A protein surface that mixes greasy helical side chains with polar loops and exposed backbone poses a double problem: a binder must cover the hydrocarbon while replacing the hydrogen bonds that polar groups would otherwise make with water. This site, on the molybdate ABC transporter substrate-binding protein of Thalassotalea, was such a surface. All structures and binding effects described here were model predictions, and experiments might tell a different story.

The target sequence: MVKTFFPVLLTCATLLLSATTKAEQSLKIGVSANFTEPLKQLVDTYNEKFEPDIDVKLSVAATGVLYQQVRHGAPFDMVFAADIKRPQLIEEEGLALENSRFTYATGQLALWSTTRDQVALDDLTPYQGRIAIAAPHLAPYGKASKEALLSLDLWRKFHDKVITGNNISQTYQQTRTGAVDFGIISYSQFLLSDTGSGVLIDSQLHEPIEQQMLILKSTLNEDLARKFQQFILSDSSQELIISMGYADTRKTGHEQQ

The starting nanobody: QVQLQQSGGGLVQAGGSLRLSCAASGRTFLIPAMGWFRQAPGKEREFVGGIKILSGSITYADSVRGRFTISRDDAKATVYLQMNSLKPEDTAVYYCATETRGRNVNIASSYDIWGQGTQVTVSS

Predicted structure:
Amino acid sequence: MVKTFFPVLLTCATLLLSATTKAEQSLKIGVSANFTEPLKQLVDTYNEKFEPDIDVKLSVAATGVLYQQVRHGAPFDMVFAADIKRPQLIEEEGLALENSRFTYATGQLALWSTTRDQVALDDLTPYQGRIAIAAPHLAPYGKASKEALLSLDLWRKFHDKVITGNNISQTYQQTRTGAVDFGIISYSQFLLSDTGSGVLIDSQLHEPIEQQMLILKSTLNEDLARKFQQFILSDSSQELIISMGYADTRKTGHEQQ
Amino acid sequence: QVQLQQSGGGLVQAGGSLRLSCAASGRTFLIPAMGWFRQAPGKEREFVGGIKILSGSITYADSVRGRFTISRDDAKATVYLQMNSLKPEDTAVYYCATETRGRNVNIASSYDIWGQGTQVTVSS
């Protein structure tokens, strides 16, 4: 009666052992500098909610640099870019999995100072010193910074007075050290900072910083990458992203009235 | 929408202590900073202290530094003001507020949403 089940249980145990020897789950992610700390918190939240834990290896750079790395065969599973342009190029060049490109966040800018007790945008009008921004041609946050200065009629004044960082993290450090009185950083960086004073830059002063993610065609971890992508798009993750200084674009104008 | 509900306050002898609470409800993930302000009769509303939610950075007005402490309970979306060594000049209506524009935490005009106010009276 019991003897016929033991051979089947051994066969099932062998198959289950084969299933249980599946490697621990890992993802290699190229991430734009502005989203590095937010993504770390999202990974921590994922690992609190789901089993097995994921081990995420981050490569941090400006979006333009991430794009070049992808074109040259960087072994990422996913890319979290700071614009639409480079994810579209990756997709058009056949390097992305089908139906994997999504907007995950909308970025915001802040004017920031560690040498002033209070900051307002109007402080730039009498200011004669240099300002820090990320490089417009490499970093979408740098492009948006230039756009904001153009909208304020301040680019002519500052175009030869900028100190450029290779990414928004370098811009943060240039401003934090007091090398300039003002830097334009991400609003997320301002909210995470424990020093300095700042002000949110009105989103109408620049084109939207719409940030897109995608999964690379070369991934060996498609199921995990798609699961993580769905977690990023979930309501709870989107609320966490917003709490970390990204724009709430899920609302219509009716909710604001 | 975010709403703020205050509690605590009351009458206390000089040297005593009180704890004020400010509970946020609604879309609390929108709150980047919380501030405490006070207004004595016939005076302008003045800054007491504020906290940036994400960084945890806390700023106090000079008049209360060392005597007042801001703390929080994230699970309850509540910020507290612990007031120790109270003096008669601390007598005021105390307000909590949320700052929504990423401005300096010590400026009242940066705050969009205000609690209803809580009376604190310190007798000599």
């Amino acid at each position: 009666m019991v003897k016929t089940f033991f051979p089947v249980l051994l066969t099932c145990a062998t198959l289950l052992l084969s299933a249980t020897t599946k490697a621990e789950q890992s993802l290699k992610i190229g991430v734009s500098a502005n989203f590095t700390e937010p993504l770390k918190q999202l990974v921590d939240t994922y690992n609190e909610k789901f089993e097995p834990d994921i081990d995420v290896k981050l490569s941090v750079a400006a979006t333009g640099v991430l794009y070049q790395q992808v074109r040259h065969g960087a072994p990422f599973d996913m890319v979290f870019a700071a614009d639409i342009k480079r994810p579209q190029l990756i997709e058009e060049e056949g390097l992305a999995l089908e139906n994997s490109r999504f907007t995950y966040a909308t970025g915001q800018l802040a004017l920031w100072s560690t040498t002033r007790d209070q900051v307002a945008l109007d402080d730039l009008t009498p200011y004669q010193g240099r300002i820090a921004i990320a490089a417009p041609h490499l970093a979408p946050y740098g492009k948006a910074s230039k756009e904001a200065l153009l909208s304020l009629d301040l680019w002519r004044k500052f175009h030869d007075k900028v100190i450029t960082g290779n990414n928004i993290s370098q811009t943060y450090q240039q401003t934090r050290t007091g090398a300039v009185d003002f830097g334009i950083i991400s609003y997320s960086q301002f909210l995470l900072s424990d020093t300095g004073s700042g002000v949110l830059i009105d989103s109408q002063l620049h084109e939207p910083i719409e940030q897109q993610m995608l999964i690379l065609k070369s991934t060996l971890n498609e199921d995990l990458a798609r699961k993580f992508q769905q977690f990023i798009l979930s309501d709870s993750s989107q609320e966490l992203i917003i709490s970390m200084g990204y724009a709430d674009t899920r609302k219509t104008g009716h909710e604001q009235q | 929408q975010v709403q703020l509900q205050q509690s605590g306050g009351g009458l206390v002898q000089a040297g005593g202590s009180l704890r004020l609470s400010c509970a946020a409800s609604g879309r609390t993930f929108l709150i980047p900073a919380m501030g405490w302000f006070r207004q004595a009769p016939g005076k302008e509303r003045e800054f007491v202290g504020g906290i940036k939610i994400l960084s945890g950075s806390i700023t106090y007005a000079d008049s209360v530094r060392g005597r007042f402490t801001i703390s929080r309970d994230d699970a309850k979306a509540t910020v507290y003001l612990q007031m120790n060594s109270l003096k008669p000049e601390d007598t005021a209506v105390y307000y909590c507020a949320t700052e929504t524009r990423g401005r300096n935490v010590n400026i009242a005009s940066s705050y969009d949403i205000w609690g209803q106010g809580t009376q604190v009276t310190v007798s000599s």

Numbering runs sequentially along each chain, without antibody conventions. In the starting model, the nanobody's CDR1 and CDR2 loops lay against the target's helical residues L191, L192, E239, I242 and M244. CDR2 also reached the target loop around D194, while CDR3 met the strand at V199. Each variant was compared with the parent sequence, the best design up to that point.

The first variant, P32V/G102P, left predicted binding essentially unchanged. In CDR1, valine touched target L191 as proline had. In CDR3, P102 rested against target Y187 but lost the glycine's backbone hydrogen bond to target V199, consistent with proline having no amide hydrogen to donate. Neither substitution was kept.

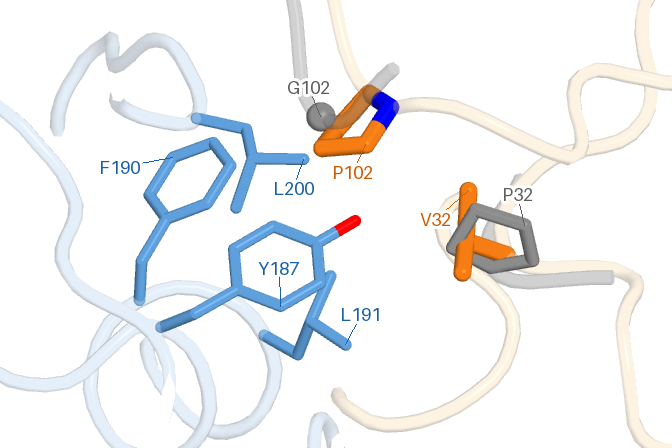
G102P and P32V are shown near target Y187, F190, L191 and L200, with old side chains gray, new ones orange and target residues blue. In every panel, a dashed line is a polar contact in that particular model; the discussion ignores those that don't recur across predictions.

L54E sharply reduced predicted binding. The CDR2 leucine had nestled among target L191, L192 and M244, and with glutamate the nanobody could not be placed reliably. Burying a carboxylate in such nonpolar surroundings probably cost hydration that nothing repaid.

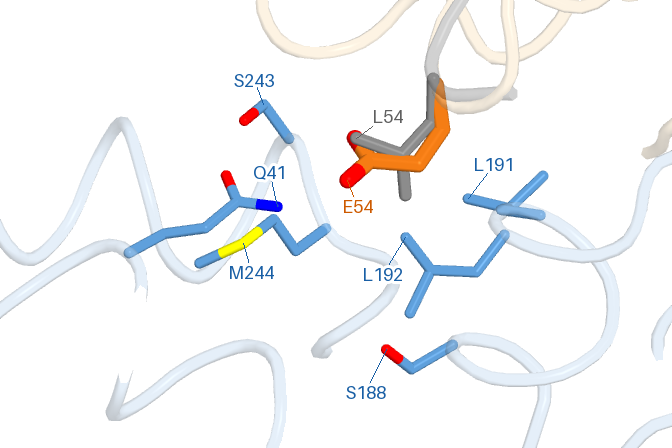
L54E is laid onto the parent's pose near target L191, L192 and M244.

E99T was predicted to impair binding severely. E99, in CDR3, had made no lasting contact with the target, yet the variant had no dependable binding geometry. The contacts did not explain this, though the glutamate may have supported its own loop.

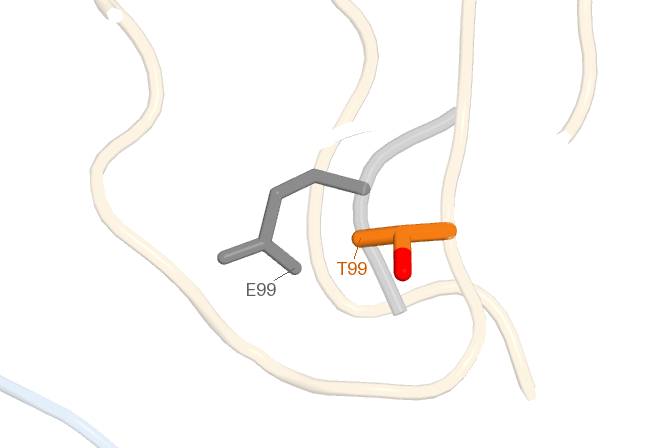
E99T is laid onto the parent's pose, with no target residue close enough to draw.

With F29D/L54P, predicted binding was greatly reduced, and the complex became uncertain. F29 in CDR1 had covered target E239 and I242, so aspartate would bring like charges together. Proline would remove much of L54's reach into its hydrophobic patch and constrain the backbone. Either could have been responsible.

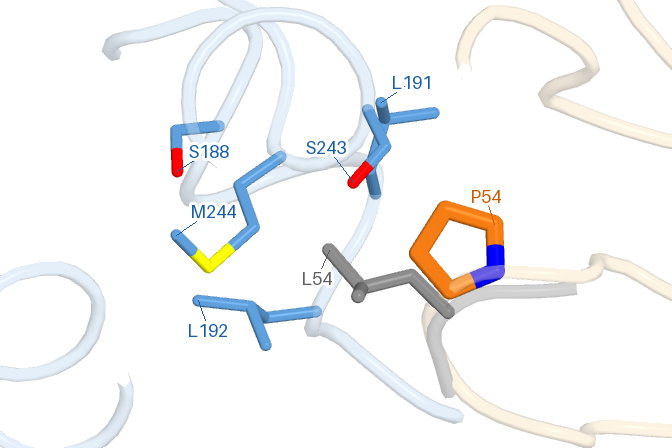
L54P is laid onto the parent's pose near target L191, L192 and M244.

P32V alone improved predicted binding and became the parent sequence. Both residues touched target L191, so the branched valine may simply have fitted better or freed the backbone. The comparison also suggested that G102P had cancelled this benefit in the first variant.

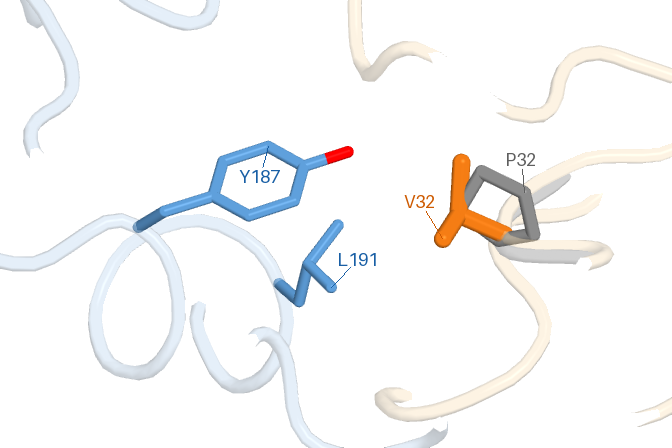
P32V is shown beside target Y187 and L191.

F29L/S55G/I107S was predicted to impair binding heavily, and no trustworthy arrangement emerged. All three side chains became smaller: the ring over target E239 and I242, the CDR2 serine beside target L192, and the CDR3 isoleucine against target Q118. Their separate costs could not be distinguished.

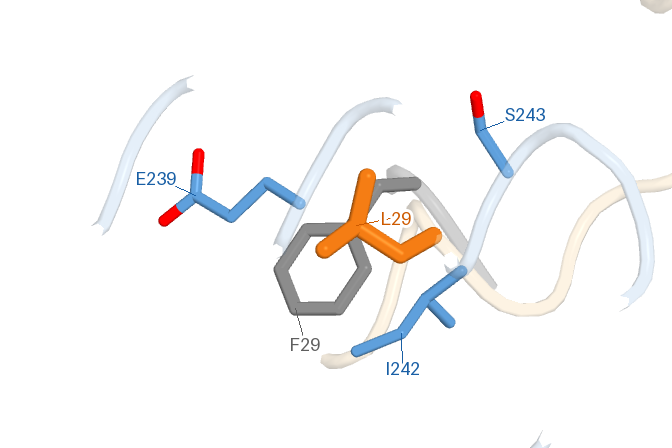
F29L is shown near target E239, I242 and S243.

For V32Y, predicted binding was much reduced. Valine had sat against target L191, whereas the tyrosine variant found no convincing placement. Since proline and valine were both accommodated, the large ring probably exceeded the available space.

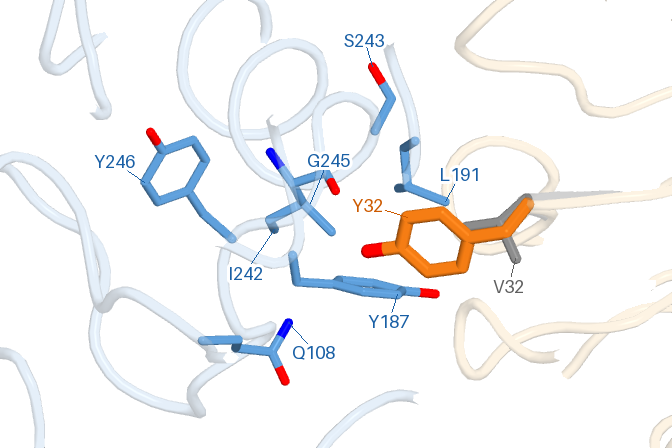
V32Y is laid onto the parent's pose near target Y187, L191, I242 and Y246.

F29N also reduced predicted binding by a large margin. Asparagine formed a hydrogen bond to target E239 and touched S243, but gave up the ring's contact with I242. The nanobody shifted, and its G102 lost a backbone hydrogen bond that the parent made to target L200. A new polar bond apparently could not replace a broad nonpolar face.

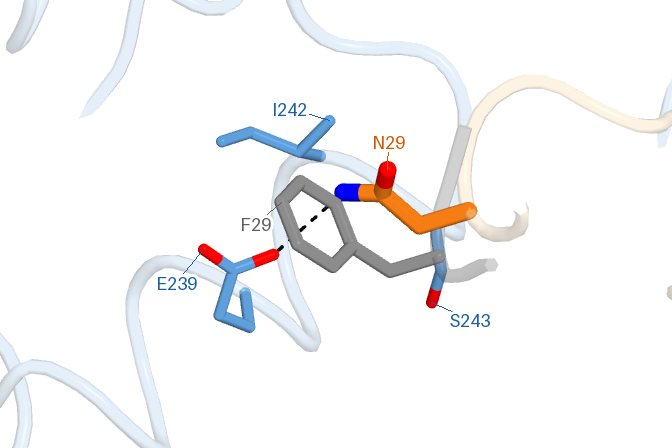
F29N is shown near target E239, I242 and S243.

The variant L30I/G102H was predicted to impair binding strongly and could not be positioned with confidence. In the parent, L30 of CDR1 touched target D248, and the G102 backbone bonded to target Y187 and L200. Branching nearer the backbone at 30, or a rigid ring at 102, might have disturbed these contacts.

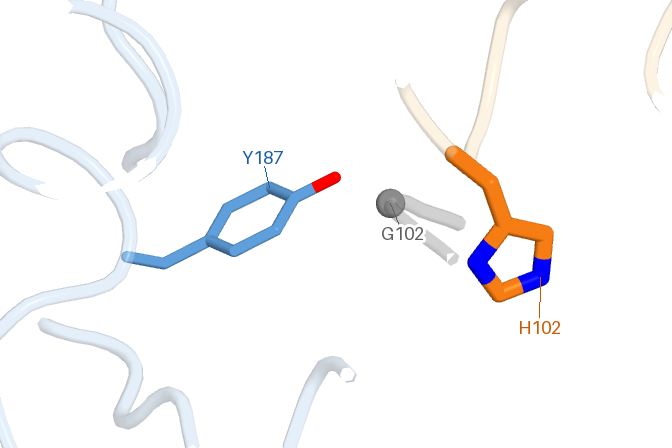
G102H is shown near target Y187.

Predicted binding was about the same with S57T, which was not retained. The CDR2 serine had rested on target D194, while threonine only grazed S193 and D194. Hydrogen bonds from nanobody S55 and N104 to the backbone of target S193 and V119, respectively, also disappeared, so neither seemed essential.

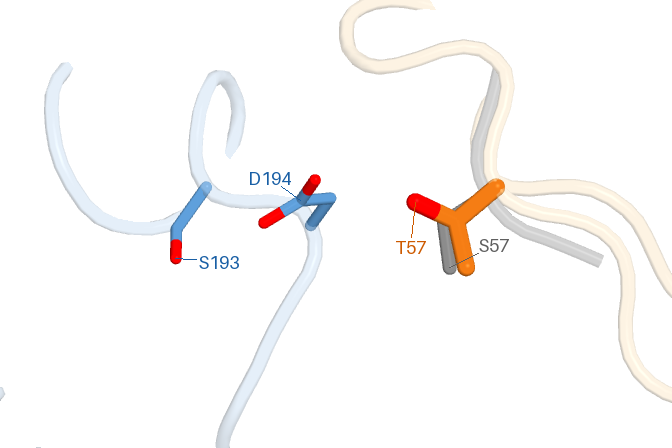
S57T is shown beside target S193 and D194.

F29L/S57H/I107T left predicted binding far reduced, without a reliable model of the complex. The original residues had met target E239 and I242, D194, and Q118, respectively. F29L had now featured in two large losses, making it a suspect, although it was never tested alone.

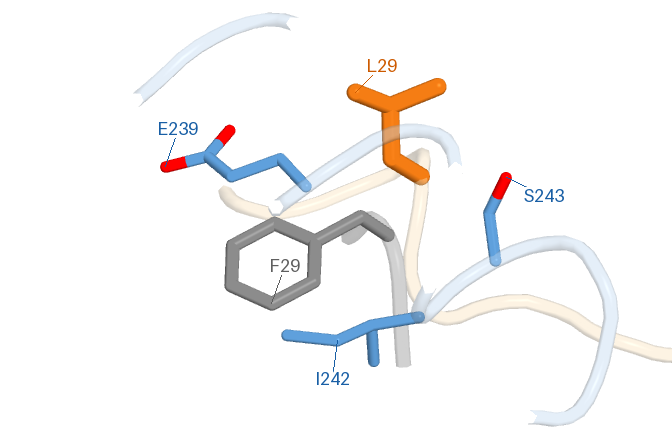
F29L, from this triple variant, is shown near target E239, I242 and S243.

F29H was predicted to impair binding greatly, and its placement was likewise uncertain. Histidine kept a flat ring, but a smaller and more polar one. Together with F29N, this suggested that the surface at target E239 and I242 favored phenylalanine's size and hydrophobicity.

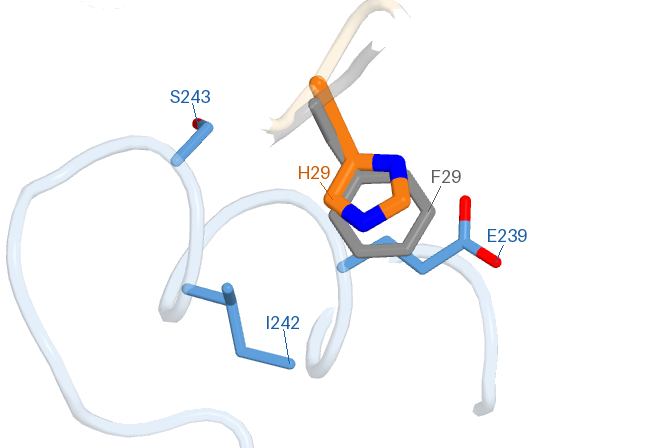
F29H is shown near target E239, I242 and S243.

S57K/E99D/I107L left predicted binding roughly unchanged, although the nanobody shifted. Lysine lay against target D194 as serine had, leucine only brushed target Q118, and D99 still had no persistent partner. Aspartate's acceptance here, unlike threonine's earlier, hinted that negative charge mattered at 99. The parent sequence stayed as it was.

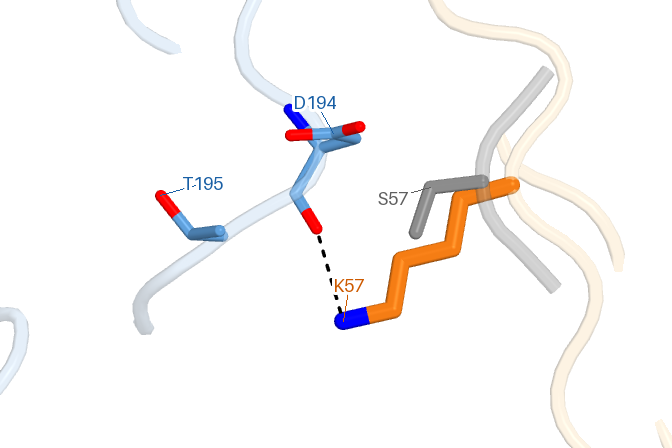
S57K is shown beside target D194 and T195.

G102M/V105A improved predicted binding and was carried forward. Methionine preserved the backbone bonds to target Y187 and L200 while laying its flexible side chain across Y187, F190 and L191. Neither valine nor alanine at 105 engaged the target steadily. Elsewhere in CDR3, R101 reached target L200, N104 switched its hydrogen bond from target V119 to Q118, and I107 left Q118. Filling the hydrophobic patch was the likeliest explanation, but methionine's contribution was not isolated.

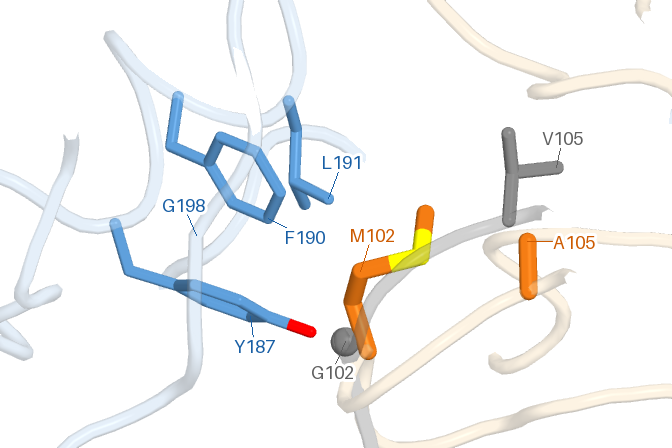
G102M and V105A are shown with target Y187, F190, L191 and G198.

With S55T/S57K/R101E, predicted binding was improved, and this variant became the parent sequence. T55 kept serine's contact with target L192 and added a hydrogen bond to D194. Where S57 had been only skimming target D194, K57 lay against it and bonded to its backbone, without forming a salt bridge. E101 touched target L200 as arginine had. Nanobody R103 and N104 gained hydrogen bonds to the backbone of target G198 and G196, respectively, and N104 met F190. In exchange, nanobody K52 lost its contacts with target F190 and L191, and M102 its bond to L200. A better grip on the D194 loop plausibly helped, though no single substitution could be credited.

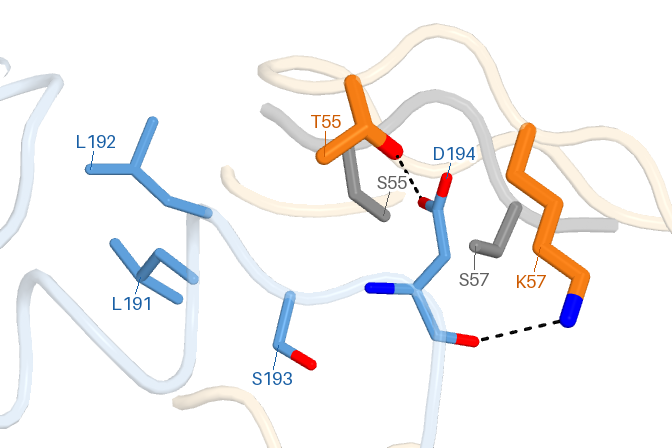
S55T and S57K are shown beside target L191, L192, S193 and D194.

The best design overall carried P32V/S55T/S57K/R101E/G102M/V105A. Its interface was modelled confidently, and predicted binding was greatly improved over the start.

The final sequence: QVQLQQSGGGLVQAGGSLRLSCAASGRTFLIVAMGWFRQAPGKEREFVGGIKILTGKITYADSVRGRFTISRDDAKATVYLQMNSLKPEDTAVYYCATETEMRNANIASSYDIWGQGTQVTVSS

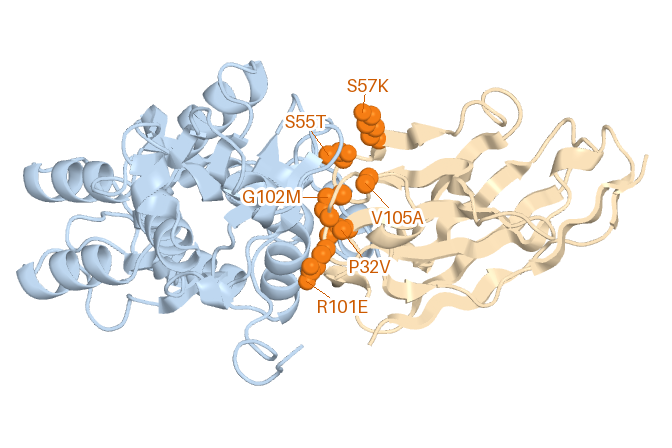
The whole final complex is shown with the target pale blue, the binder pale orange and the changed side chains as orange spheres.

The predictions favored a binder that covered the target's helices with well-fitted hydrophobic side chains: phenylalanine at 29 over E239 and I242, compact valine at 32 against L191, leucine at 54 among L191, L192 and M244, and probably methionine at 102 across Y187, F190 and L191. Around this core they favored hydrogen bonding, from binder K52, T55 and K57 to target S193 and D194, and from binder R103 and N104 to target G198 and G196. Binder R27 kept its salt bridge to target D248, despite the nearby R250, but was never varied. The changes to avoid were polar replacements at 29, negative charge at 54, a bulky ring at 32 and, tentatively, proline at 102 or loss of the acid at 99.